# Designing a minibinder against ribosome-binding factor A

The surface this binder covers on ribosome-binding factor A from Thermomicrobium roseum combines a helix lined with aliphatic side chains, a neighbouring aromatic patch and a polar rim. The binder is a helical miniprotein of 79 residues.

Target sequence: MPSYRQARLAEFLRDEIAAIIQRELRDPRLGFVSVTRVEMSPDLRHAKVFVSIYGSHEEQEAALEALQGAAGFIRRLIAPHLHTRHIPELHFKLDRSLEHAEQVARLLRQIQQERQRDESAVESTPESE

Starting binder: SLRRLIAQLIRVLGRFFMPRSLRRPFERFVRRFFARDDDDDDADDILDRLDNAGAEEFGDPMANFARRLRRPLRRALAQ

Predicted starting complex, target first:
């Protein structure tokens, strides 16, 4: 079981990293990303940051690469709030437990298809209607 | 219909990305919001109205949700 210090730090990092991702990162590859949990190493030097990313497999991989590329930036933003001897290195991992990710992808596709169908129907309609 | 699909998307995402204590209230709010007969098909307008309508009850979680959904919804509705 994680120690009290591991658990408290993990909870803080989960909330803070989620906020930074939402407010500070602008990489177009990110899409809809949620931080689901953080697991600290016993020595507090490493944090596994589990994320849910909605999209195709390729989109998920691209978003994960963007997050990992931003890890140093995110780490620097969390550093002033930590009272630990070392600021943990961040390792982003996909949370693959989510059946809802496929449902979201289907809904986004259906929305796009419905929009295209509506535009085709409007083209055949007189302007005054 | 397009509006029904958008409501379904928002309900599914809310069940996952809203804080646990807010999930049931958010689901009810989304159902009420989309139950109205509304013809707005612009992603920005839909999300701005949703955010404004939910801001008092849901606070920062509402604003964060709307912000993150904006780009995917714009792409789906683009043309």

At the outset, the binder's first and fourth helices lie against target Val104, Leu107, Leu108 and Ile111 on that helix and Phe32 and Tyr54 in the patch, reaching the rim at Gln22. Every structure and binding outcome here is a computational prediction, not a measurement. Each mutant is made from, and compared with, the working design, meaning the best one so far.

1. What does F17Q do to a binder whose Phe17 rests on target Phe32 and Ser34? Predicted affinity falls. The glutamine only grazes that area, and binder Leu2, Ile6 and Val12 lose contacts with the target helix, so the cost may lie in a wider change of fit.

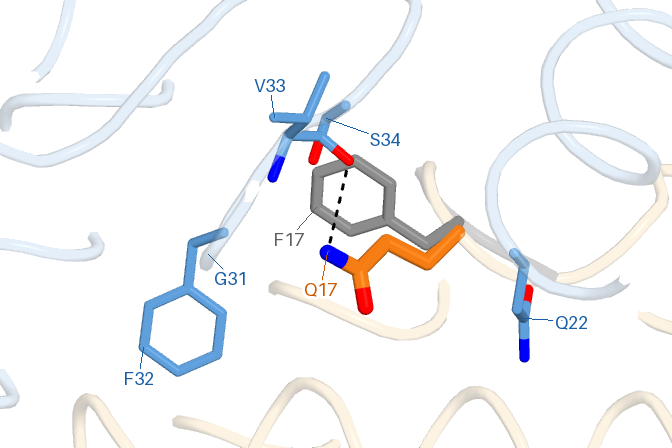
F17Q near target Phe32 and Ser34, with the old binder laid onto the new pose, the old side chain gray, the new one orange and target residues blue. These views use one predicted model apiece and draw its polar contacts as dashes; the text counts only contacts that most of the models share.

2. Binder Leu9 meets target Val104, Leu107, Leu108 and Ile111, while binder Leu13 meets target Phe32, Tyr54 and Val104. What happens with L9A and L13A together? Computed binding goes down sharply, and no reliable pose emerges. Alanines are probably too short to fill this hydrophobic interface, though the two losses cannot be separated.

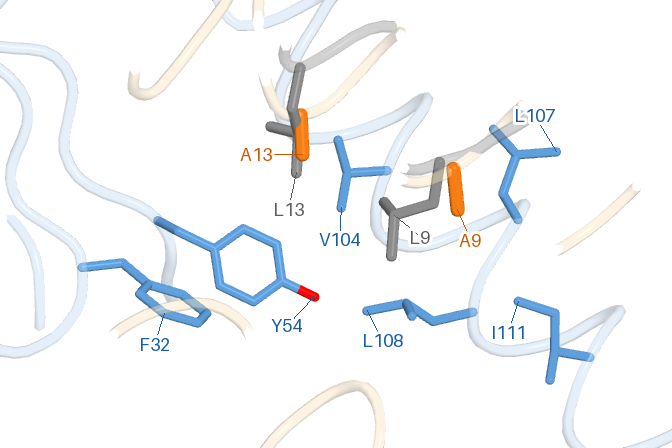
L9A and L13A with target Phe32, Tyr54, Val104, Leu107, Leu108 and Ile111.

3. Binder Phe16 only brushes target Ser34, so how does F16M fare? It is predicted to be neutral. The methionine settles against target Tyr54 and His100 while binder Leu9 loses target Val104, and the gains and losses may offset each other.

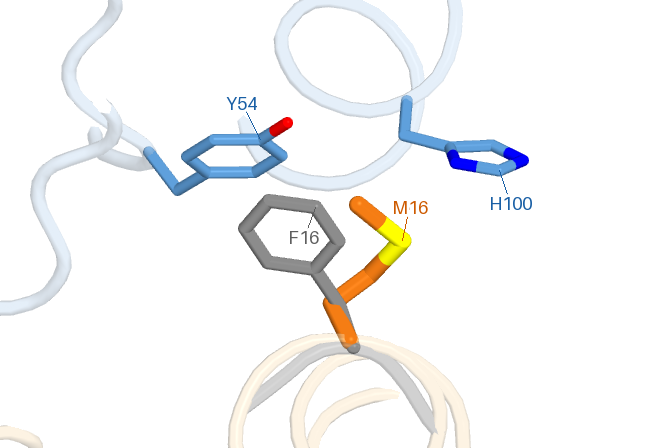
F16M with target Tyr54 and His100, the old binder overlaid on the new pose.

4. What about I6V with Q79K, where binder Ile6 touches target Ile111 and binder Gln79 scarcely reaches target Glu119? Predicted affinity holds about steady. Valine keeps the Ile111 contact, and lysine lies against Glu119, perhaps too exposed at the chain's end to matter.

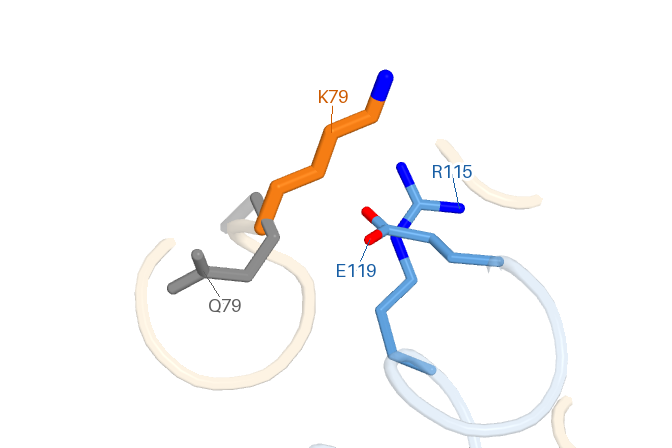
Q79K with target Arg115 and Glu119, the old binder overlaid on the new pose.

5. Binder Leu2 sits on target Ile111 and Glu114, and binder Asn64 grazes target Gln22. Do L2M and N64E make a difference? Computed binding hardly moves. Methionine contacts target Glu114 and Arg115, and glutamate forms a salt bridge with target Arg26. Surface charge pairs compete with water, which may limit their value.

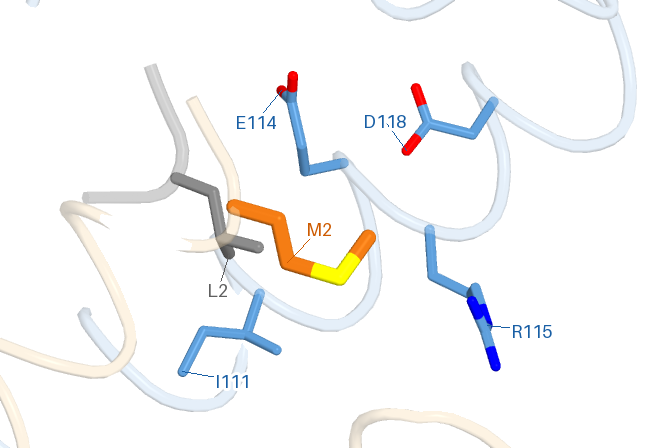
L2M with target Ile111, Glu114, Arg115 and Asp118.

6. What follows when A76Y enlarges binder Ala76, which touches target Ile111? The mutation is predicted to be deleterious. Tyrosine hydrogen-bonds to the backbone of target Ser56 and reaches Glu59, Leu108 and Gln112, but the pose shifts and binder Leu2, Ile6 and Leu9 lose contacts. The ring seems to fit at the first helix's expense.

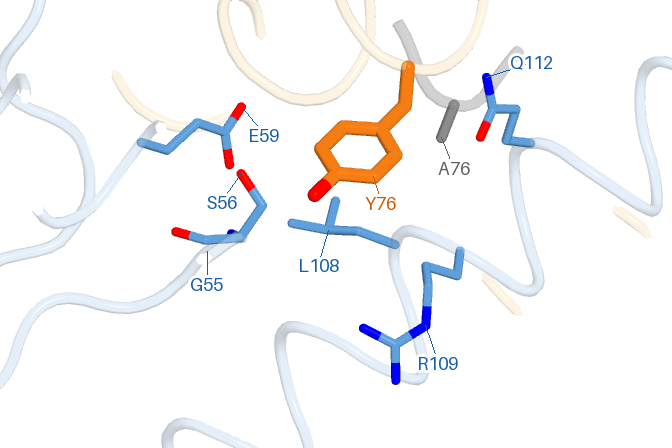
A76Y with target Ser56, Glu59, Leu108 and Gln112, the old binder overlaid on the new pose.

7. Pro61, early in the binder's fourth helix, has no consistent target contact. What does P61Y bring? Predicted affinity rises sharply, and this mutant becomes the working design. Tyrosine lies against target Gln22 and Arg23, and binder Asn64 gains a hydrogen bond to the Arg23 backbone. The ring probably extends the interface over the rim, and removing proline may also help the helix.

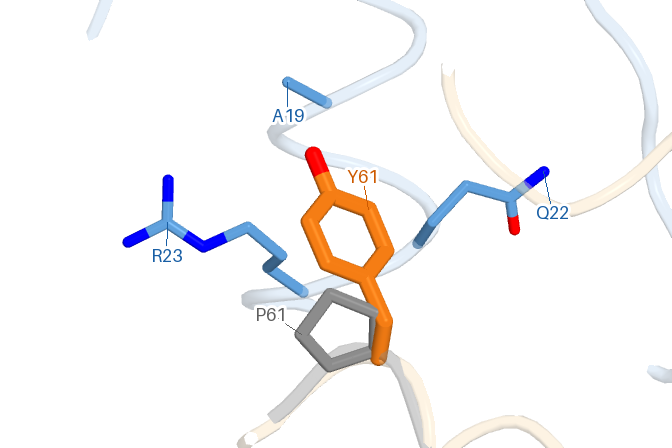
P61Y with target Ala19, Gln22 and Arg23, the old binder overlaid on the new pose.

8. Further along that helix, binder Pro72 touches target Leu108. How does P72L compare? It is predicted to improve binding and joins P61Y in the working design. Leucine keeps Leu108 and adds target Phe32 and Tyr54, while contacts along the binder's first helix rearrange. It likely fills hydrophobic space between patch and helix, and it restores a backbone NH that proline lacks.

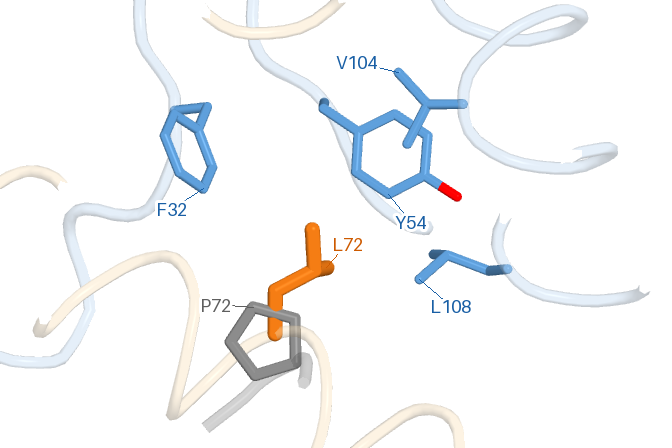
P72L with target Phe32, Tyr54, Val104 and Leu108.

9. Binder Asp60 forms a salt bridge with target Arg26. Does lengthening it through D60E matter? Predicted affinity is essentially unchanged. Glutamate makes the same bridge, suggesting that the flexible arginine accommodates either length.

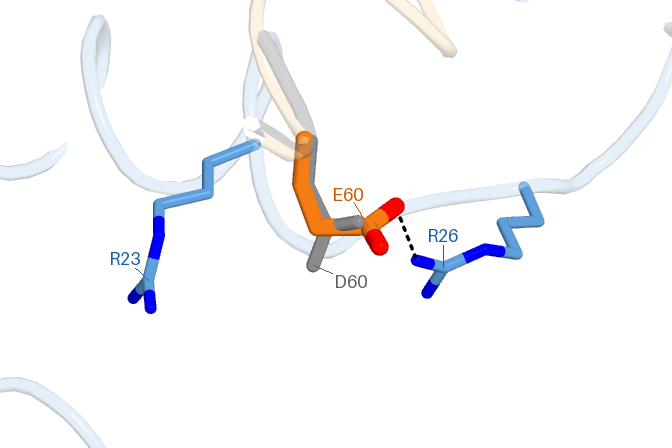
D60E with target Arg23 and Arg26.

10. Binder Phe17 now contacts target Phe32, Val33, Ser34, Tyr54 and His100. What is the effect of F17S? It is predicted to be neutral. Serine makes only glancing contact, but binder Phe16 picks up target Phe32 and Val33. That compensation, or the two mutations adopted since, may explain the contrast with F17Q.

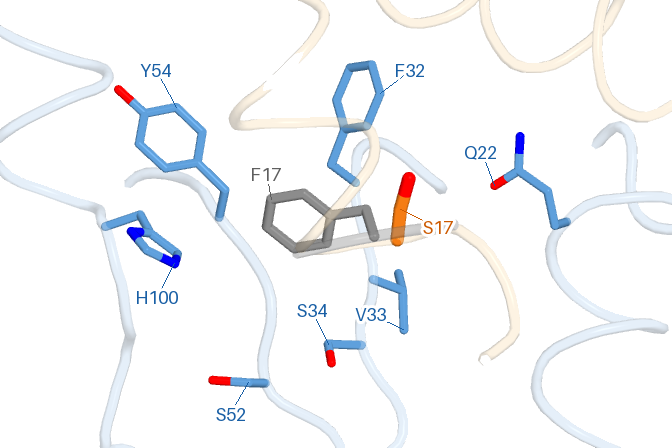
F17S with target Phe32, Val33, Ser34, Tyr54 and His100.

11. What does L5F change where binder Leu5 lies on target Gln110 and Ile111? Computed binding stays about level. The ring keeps both and adds target Glu114, a charged neighbour that probably offers it little hydrophobic burial.

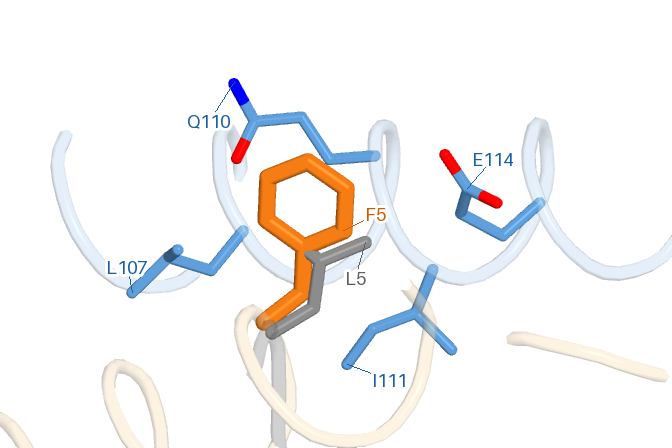
L5F with target Leu107, Gln110, Ile111 and Glu114.

12. Binder Phe16 touches target Glu99 and His100 and hydrogen-bonds through its backbone to target Ser34, while binder Ala43 has no lasting contact. How do F16I and A43I fare? Together they are predicted to be neutral. Binder Ile16 keeps His100 and the hydrogen bond, which needs no particular side chain, and binder Ile43 merely skims target Arg115.

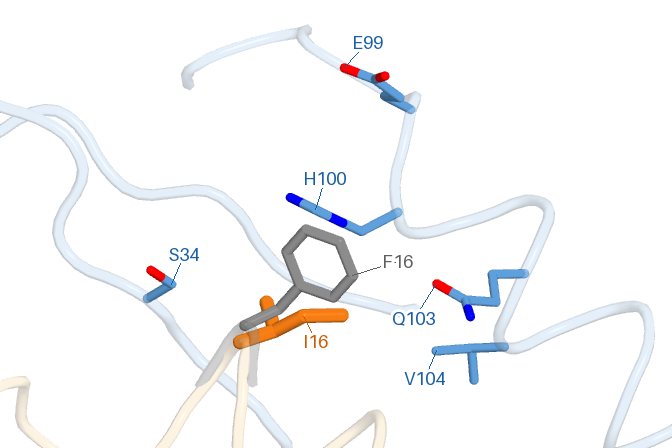
F16I with target Ser34, Glu99 and His100.

13. What if A43D puts a charge on that same Ala43, off the interface in the binder's third helix? Predicted affinity barely changes. Aspartate finds no steady partner on the target either, which is the likely reason.

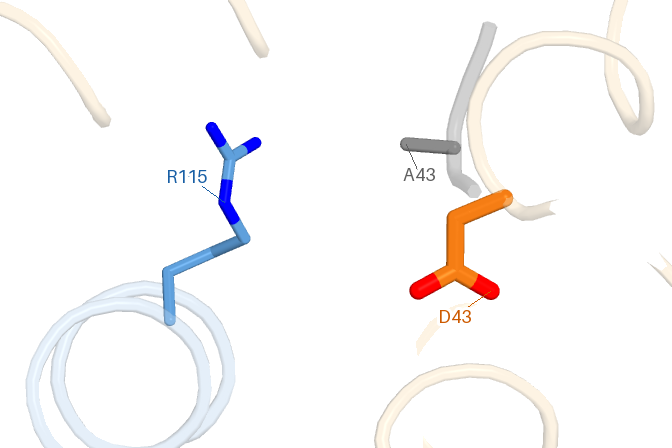
A43D with target Arg115.

14. Back at binder Leu5, against target Gln110 and Ile111, what does L5Y do? Computed binding remains much the same. Like phenylalanine, tyrosine adds target Glu114, so this position seems to accept several large side chains equally well.

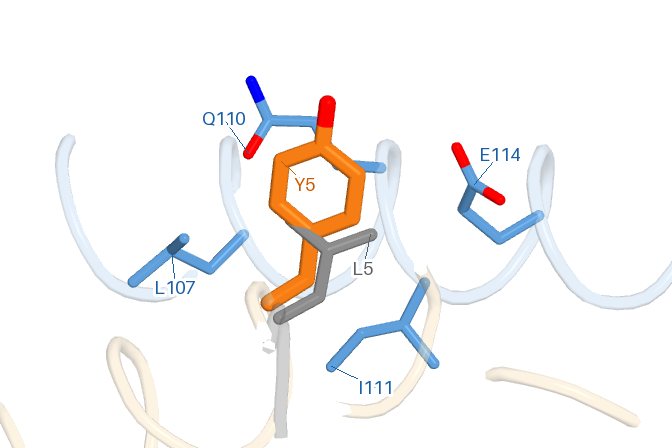
L5Y with target Leu107, Gln110, Ile111 and Glu114.

15. Binder Leu72 sits among target Phe32, Tyr54 and Leu108. How is L72E received? Predicted affinity falls steeply, and the binder can no longer be placed with confidence. A carboxylate here would presumably shed its water without finding a countercharge, in a spot that favors leucine even over nonpolar proline.

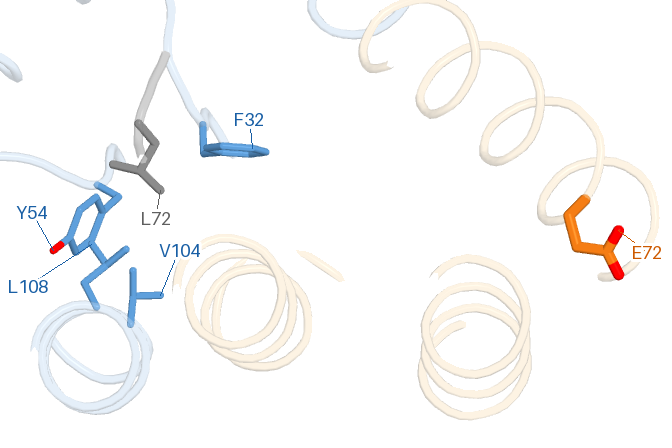
L72E laid onto the earlier design's pose, with target Phe32, Tyr54, Val104 and Leu108.

16. Binder Leu2 touches target Ile111 and Arg115. Binder Arg68 lies on target Gly31 and Phe32 and hydrogen-bonds to the backbone of Ile21, Gln22, Leu25 and Leu30. What comes of L2R with R68M? The pair is predicted to impair binding severely. Binder Arg2 gains a salt bridge with target Asp118, while binder Met68 touches target Gln22, Phe32 and Val33 without the hydrogen bonds. Losing that network is the likelier cause, but neither mutation is tested alone.

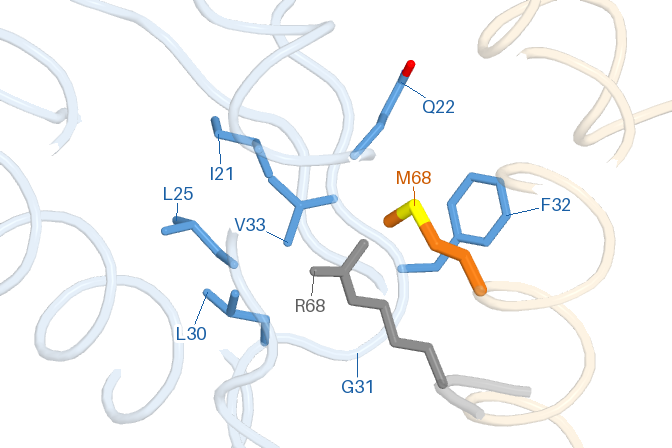
R68M with target Ile21, Gln22, Leu25, Leu30 and Phe32.

17. Binder Gln8 contacts target Leu107, and binder Arg71 contacts target Pro28. Where do Q8I and R71L lead? Computed binding goes down. Both new side chains keep those partners, but binder Leu9 and Leu13 lose target Val104. The central packing may loosen, though neither mutation can be singled out.

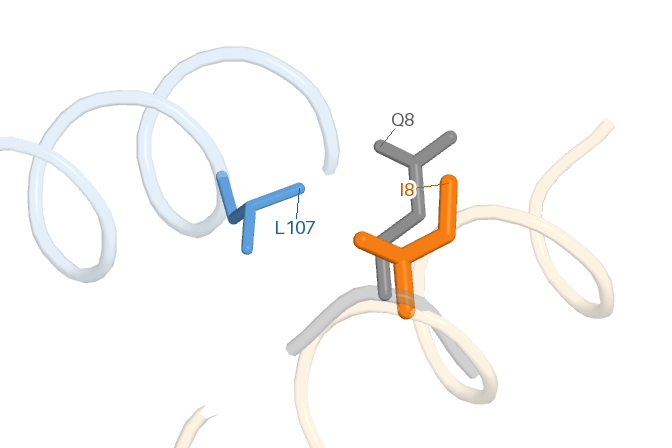
Q8I with target Leu107.

18. And R71F alone, replacing the binder arginine beside target Pro28? It is predicted to be strongly deleterious. The ring contacts target Pro28 and Arg29, while binder Phe16 loses its backbone hydrogen bond to target Ser34. The local contacts do not explain so large a drop, although both mutants with a hydrophobic residue here fare worse.

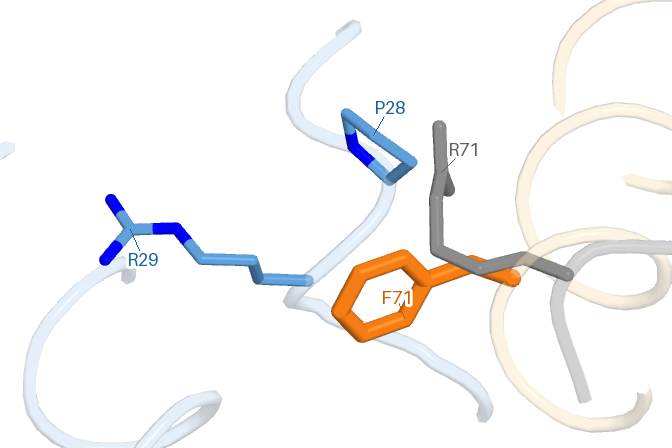
R71F with target Pro28 and Arg29.

19. Binder Phe16 still meets target Ser34, Glu99 and His100, and binder Ser21 has no regular partner. What does F16I do alongside S21F? The pair is predicted to be beneficial and enters the working design. Isoleucine keeps Ser34 and His100, and phenylalanine only brushes target Ala19. Nearby, binder Pro19 gains target Ala18, and binder Arg20 gains a salt bridge with target Glu11. Since F16I is neutral alongside A43I, S21F may help by repositioning its neighbours, but it is never tested alone.

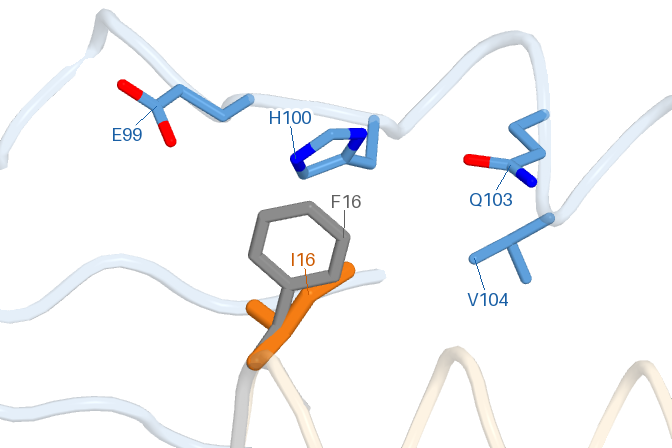
F16I with target Glu99, His100, Gln103 and Val104.

The best design overall carries F16I, S21F, P61Y and P72L. Its predicted affinity is far above that of the starting binder, and its interface is modelled with confidence.

Final binder: SLRRLIAQLIRVLGRIFMPRFLRRPFERFVRRFFARDDDDDDADDILDRLDNAGAEEFGDYMANFARRLRRLLRRALAQ

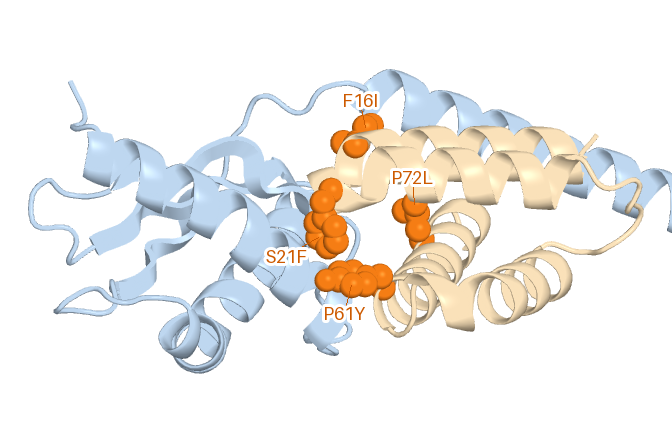
The whole final complex, with the target pale blue, the binder pale orange and side chains that differ from the start as orange spheres.

So what does this target want? The predictions favor a hydrophobic centre, with binder Leu9 and Leu13, tested as a pair, covering the target helix and aromatic patch, and binder Leu72 spanning target Phe32, Tyr54 and Leu108. At the rim they favor tyrosine at binder position 61, against target Gln22 and Arg23, and arginine at 71. Binder Arg68 probably matters too, as a hydrogen-bond donor to the target backbone. Binder Ile16 and Phe21 are favored in combination.

Binder positions 5, 43 and 60 tolerate the substitutions tried, while tolerance at 17 depends on the replacement or the surrounding design. The predictions argue against shrinking both Leu9 and Leu13, placing an acid at 72, making 71 hydrophobic, or putting a bulky ring at 76, where new contacts come with a shifted pose and the loss of existing ones.